# Exploring a minibinder's interface with a Nudix hydrolase domain

The starting design is a 90-residue minibinder that rests two helices against a Nudix hydrolase domain-containing protein from candidate division MSBL1. All structures and effects on binding described here are computed, not measured.

Target sequence: MFLDQEEISKLEDRYGRPREISFGEIKMQEDEFDLLRRSMEGGRAHDVTIFTFVKGEVVVIQKPSHPPKVFRAPGGGVEPCENIEDGIRREMYEETGLEIEIERYVLRTMVTFVRDTERRDWTSHVFLASKVGGRLDPKDTEEVAKARLVSSEKLLGGIRDRMLESGRGGLIYRAKLTDAFFEEVNRQGYIS

Starting binder: GRKLNDDEVTELRLDARAEFKAKVRARFSKEDADDALDIFDELYDEIVLKNSPLKPLEMTEAQLNAQLTKVQAIAYKEFLAFHARKEAAQ

This is the structural model for those sequences.
């Protein structure tokens, strides 16, 4: 997925101006960094990440490659030629089976993943959403092992701790991103 | 009965899950209820999605409710065992 400034401006006009946060450098192991580097060969450096609440709980997914009991908010790249909003809805449907409505553009997070002297910059566009239909039933079973509802306390507690202890720079980034999301939505009063 | 649609399957599952949570919360903490809900969700996948002869969209409301009642009963039993082991490990 590749975003330009005009696309970002349109998202901000419709969904609000996100808080910008840089997490600096996060180290990756060689195998993880190699996968990242290959995924970026087409110039891709952005994802969308979607926090959706259903009856007060958070929609999360587990990928087959994730450690046991590790979950994170759904998200991924937007296809070339696809507008970002359609990409958000596509990723949510594919990974969770849910139909959603985008409520807020909450964060724009930045990180530099490092391995030895190599560096790759990455940006996530983080949204708050609500469920408007569907059922929790991942459609892309090759990429998603489970989709679940969890309390925010568990996501910020035991699940967060497992991400930080994983040794995986991508999951460490997701833990930091998740902390920032809840801090910002609490500060703004977006959920209650 | 007629066959369920996506929204009906979702609501029946969420209602059964909320009812189960309330049963656990009557005697246990919020943190304990999170553990119990993990067990409920795993059993829903195993009993309803994986090992049922019918998929949820092929079920009537009565059929899915019967499966959800089974999930609730087994999940509560397994949660009690899990909680007892957790307390003994303290």

The binder's first helix lies along the target's loop residues Lys55, Gly134 and Arg135, and reaches Glu57 and Leu149 on its strands. The second helix presents mostly acidic side chains to the target's Lys146, Arg148, Ser151, Glu153 and Lys154. Each round makes a change in the binder and compares it with the reference, the best design so far.

## Round 1: L57I

Leu57, in a binder loop, packs against the target's Arg135. What happens when it becomes isoleucine?

Predicted binding is essentially unchanged, and the reference stays. Ile57 still leans on Arg135, so either hydrophobic shape seems to serve. Elsewhere, the binder's Asp7 gains a hydrogen bond to the target's Gly134 backbone and its Thr10 meets the target's Lys131, with no net benefit.

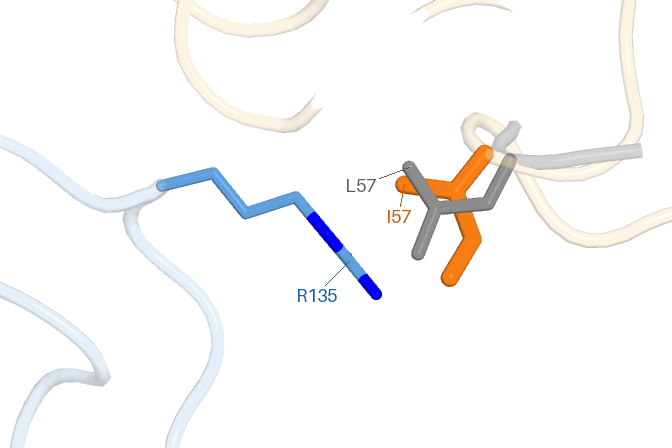
L57I beside the target's Arg135, with the old side chain gray, the new one orange and target residues blue. Here and below, any dashes link polar atoms that lie close in one sampled model; the discussion ignores those that don't recur across predictions.

## Round 2: D34M

Asp34, on the second helix, hydrogen-bonds to the target's Ser151 and touches its Lys154. How does methionine fare here?

It comes out far behind in the prediction and is dropped. Met34 keeps the contact with Lys154 but loses the hydrogen bond. A greasy side chain probably cannot replace a polar, negative group beside a serine and a lysine.

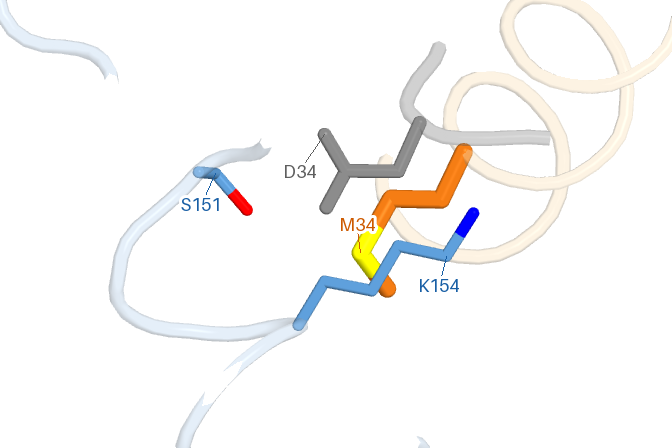
D34M with the target's Ser151 and Lys154.

## Round 3: E11Q

Glu11, on the first helix, forms a salt bridge with the target's Lys55. What does its neutral counterpart, glutamine, do?

Predicted binding is much weaker, so Glu11 stays. The variant cannot be placed reliably on the target, leaving its contacts unknown. Since the two side chains are similar in size, the missing charge is the likely cause.

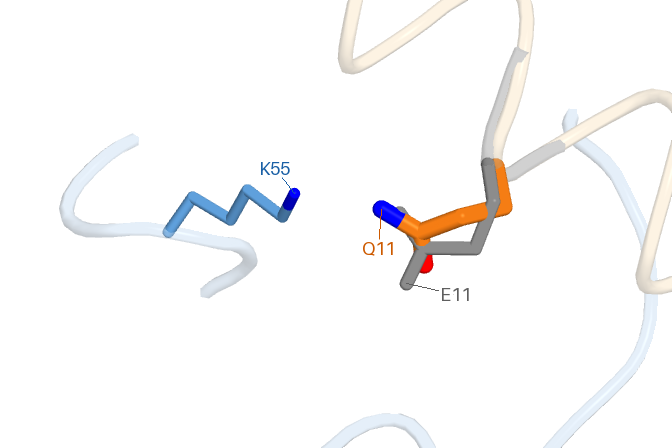
E11Q overlaid on the reference pose, with the target's Lys55.

## Round 4: D41R

Asp41, on the second helix, rests against the target's Arg148. What follows from putting arginine there?

The change is predicted to diminish binding sharply and is discarded. No trustworthy arrangement of the complex emerges. A long, positive side chain may both crowd and repel Arg148.

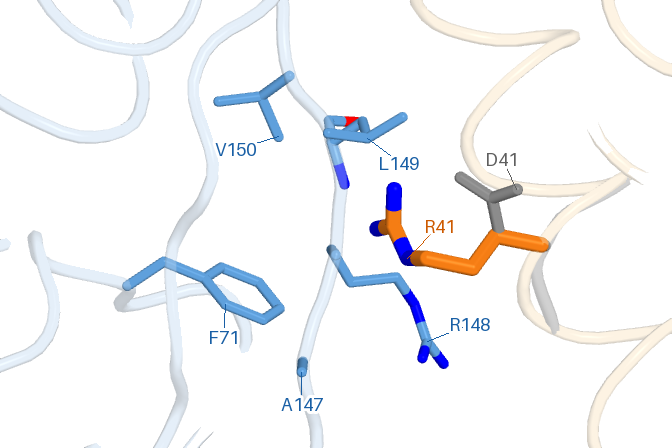
D41R overlaid on the reference pose, with the target's Phe71, Ala147, Arg148, Leu149 and Val150.

## Round 5: R17E

Arg17, on the first helix, makes a salt bridge with the target's Glu57 and a hydrogen bond to its Leu149 backbone. How does reversing the charge play out?

The variant is far inferior by the score, and Arg17 remains. Its position on the target is uncertain, but glutamate would be expected to repel Glu57 and could not donate a hydrogen bond to the backbone.

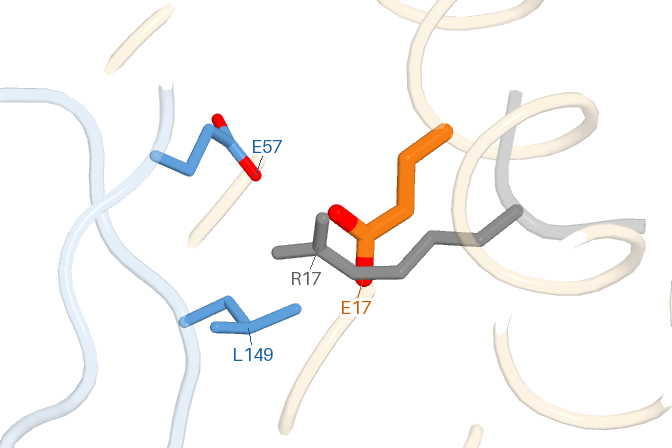
R17E with the target's Glu57 and Leu149.

## Round 6: K21R

Lys21, on the first helix, has no consistent contact with the target. Does switching to arginine matter?

Predicted binding is stronger, and the K21R design becomes the reference. Arg21 makes no lasting contact with the target either, so the contacts do not explain the gain.

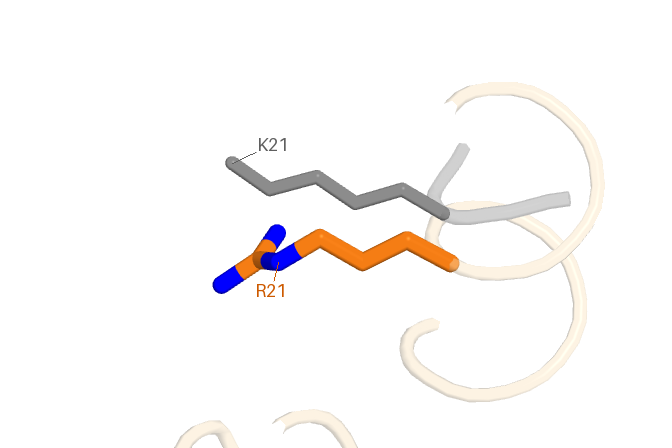
K21R, with no target residue near enough to be drawn.

## Round 7: D7E

Asp7, on the first helix, only grazes the target's Lys131, Gly133 and Gly134. What does the longer glutamate do?

It comes out about level in the prediction and is not adopted. Glu7 reaches Lys131 and forms a salt bridge. The cost of desolvating and ordering these flexible side chains may cancel their attraction.

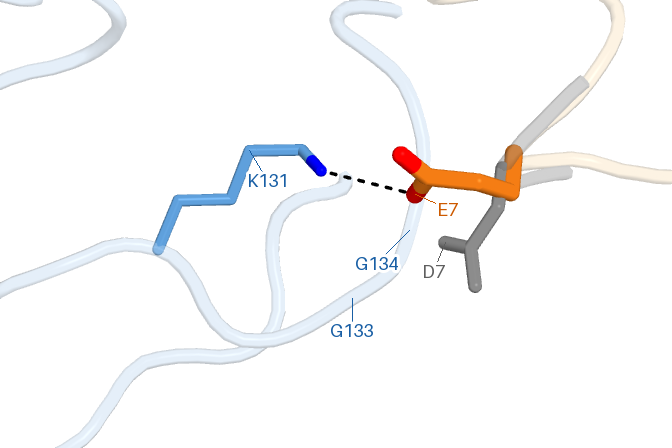
D7E with the target's Lys131, Gly133 and Gly134.

## Round 8: D41Y

The binder's Asp41 still lies against the target's Arg148. How does an aromatic tyrosine compare?

It falls far behind in the prediction, so aspartate is retained. The model finds no dependable placement for this variant. Tyrosine and arginine both add bulk and remove the negative charge, which suggests that a small acid suits this spot, though size and charge cannot be separated.

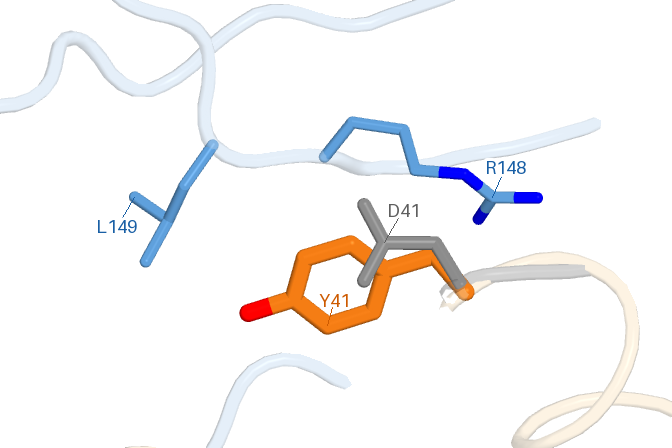
D41Y overlaid on the reference pose, with the target's Arg148 and Leu149.

## Round 9: T10Q

Thr10, on the first helix, touches the target's Lys131 and hydrogen-bonds to its Gly134 backbone. What is the effect of glutamine?

The change is predicted to boost binding, making T10Q+K21R the reference. Gln10 lies against the target's Arg135 and hydrogen-bonds to the backbone of its Leu136. The binder's Asp7 now bonds to the Gly134 backbone, while its Leu57 loses touch with Arg135. Glutamine's longer reach probably lets the helix engage more of this loop's backbone.

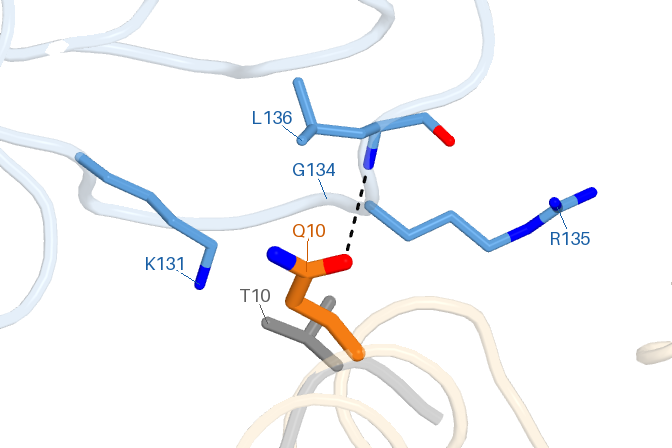
T10Q with the target's Lys131, Gly134, Arg135 and Leu136.

## Round 10: R17K

The binder's Arg17 links the target's Glu57 and Leu149 backbone. What happens with lysine, which is also positive?

Predicted binding is far weaker, and the reference holds. The variant's pose is too uncertain to read contacts from. Taken with R17E, this implies that charge alone is insufficient: arginine's long side chain and broad guanidinium group may be needed to reach both partners at once.

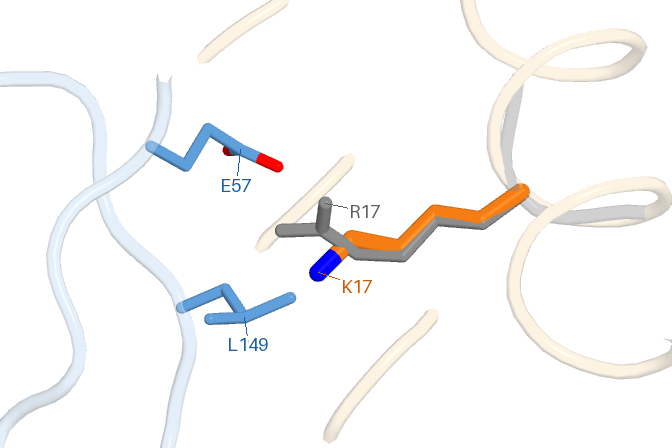
R17K overlaid on the reference pose, with the target's Glu57 and Leu149.

## Round 11: D6W

Asp6, early in the first helix, sits against the target's Gly134 and Arg135 and forms a salt bridge with the latter. How does tryptophan do?

It is greatly inferior by the score and is set aside. The prediction offers no reliable complex. Tryptophan cannot make the salt bridge, and its large ring may fit poorly against the loop.

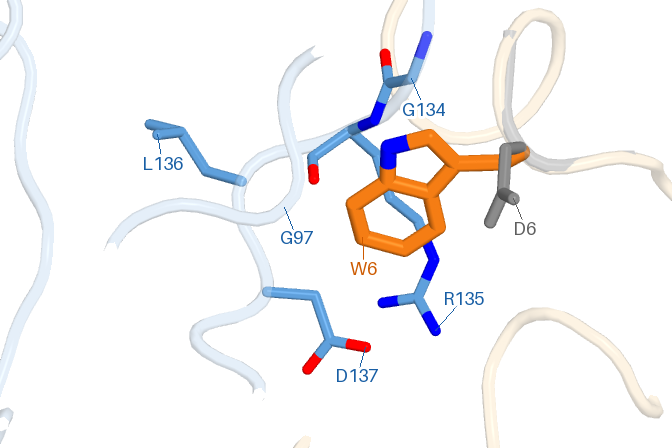
D6W overlaid on the reference pose, with the target's Gly97, Gly134, Arg135, Leu136 and Asp137.

## Round 12: E42D

Glu42, on the second helix, forms salt bridges with the target's Lys146 and Arg148. What comes of shortening it to aspartate?

Predicted binding stays about the same, and Glu42 is kept. Asp42 preserves the salt bridges, and the binder's Asp34 picks up a contact with the target's Lys154. The long basic partners can probably adjust to either acid.

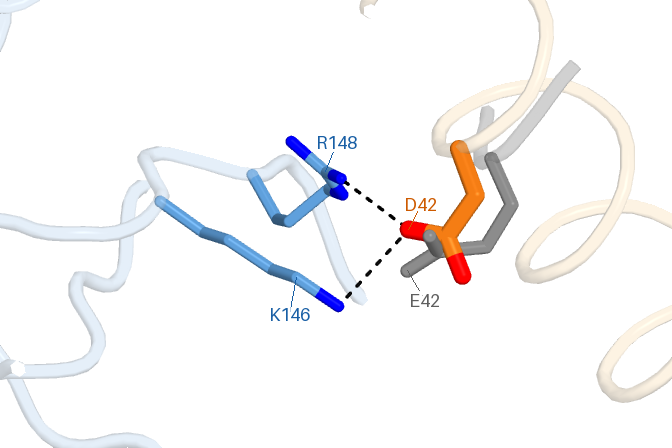
E42D with the target's Lys146 and Arg148.

## Round 13: D34N

In the reference, the binder's Asp34 hydrogen-bonds to the target's Ser151 and sits near the like charge of its Glu153. What does neutral asparagine do here?

It comes out behind in the prediction and is not carried forward. Yet Asn34 hydrogen-bonds to both Ser151 and Glu153, and the binder's Asp35 gains a salt bridge with the target's Lys154, so the contacts do not account for the decline. Asparagine and methionine both lack the negative charge, which may matter near Lys154.

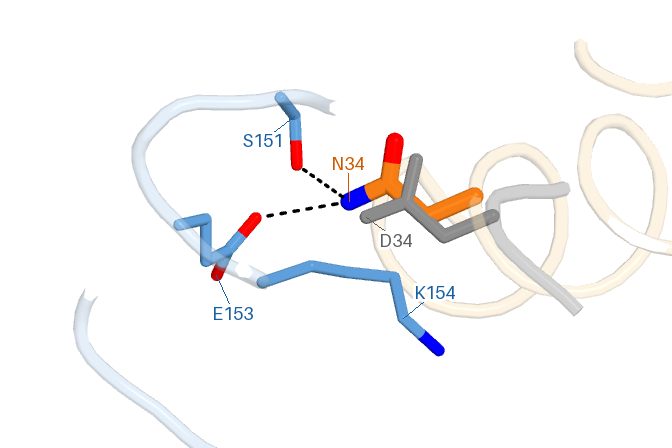
D34N with the target's Ser151, Glu153 and Lys154.

## Round 14: D15N

Asp15, on the first helix, makes a salt bridge with the target's Lys55. What is the result of neutralizing it?

The variant is comparable by the score, so the reference stands. Asn15 only brushes Lys55. Given the outcome of E11Q, the binder's Glu11 appears to be that lysine's main partner, with Asp15 secondary.

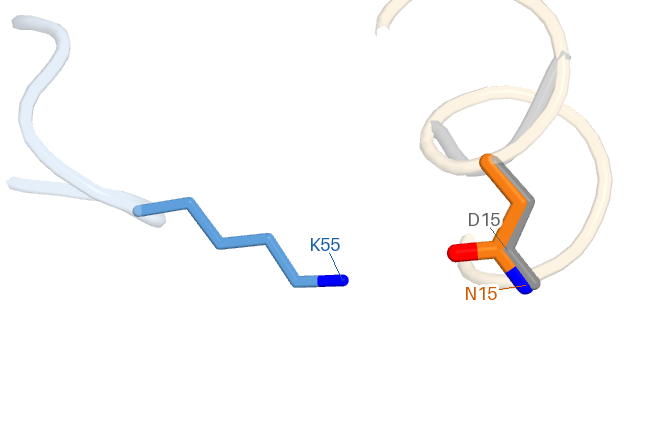
D15N with the target's Lys55.

## Round 15: D38P

Asp38, within the second helix, forms a salt bridge with the target's Lys154. How does proline fare?

It is predicted to diminish binding greatly and is rejected. The variant has no well-defined position on the target. Proline removes the charge and tends to kink helices, and either could be responsible.

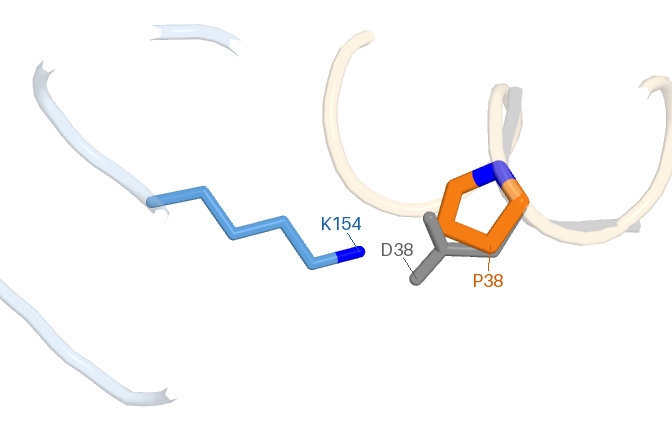
D38P overlaid on the reference pose, with the target's Lys154.

## The overall best design

T10Q+K21R finishes far ahead of the starting design in the prediction, with a confidently modelled interface.

Final binder: GRKLNDDEVQELRLDARAEFRAKVRARFSKEDADDALDIFDELYDEIVLKNSPLKPLEMTEAQLNAQLTKVQAIAYKEFLAFHARKEAAQ

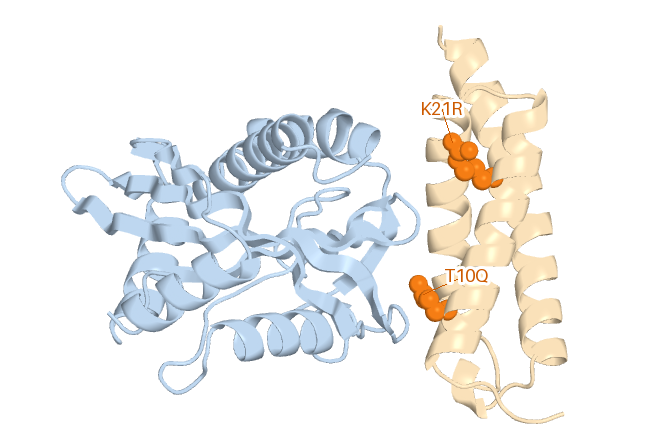
The whole final complex, with the target pale blue, the binder pale orange and the side chains that differ from the start as orange spheres.

## What this target wants from a binder

The predictions favor a largely acidic face against this lysine- and arginine-rich surface. On the binder's first helix, that means Asp6 for the target's Arg135 and Glu11 for its Lys55. On the second, it means Asp34 at the target's Ser151, Asp38 at its Lys154, Asp41 at its Arg148, and either acid at position 42 for its Lys146 and Arg148. The binder's Lys30 and Asp45 also form salt bridges but were never varied.

The predictions also favor arginine specifically at binder position 17, joining the target's Glu57 and Leu149 backbone, and glutamine at 10, reaching its Leu136 backbone. Arginine is preferred at binder position 21 for unclear reasons, while positions 7, 15 and 57 tolerate the conservative changes tried.

They argue against bulky replacements at binder positions 6, 34 and 41, neutral amides at 11 and 34, lysine or glutamate at 17, and proline at 38. An extra salt bridge or hydrogen bond does not by itself ensure stronger predicted binding.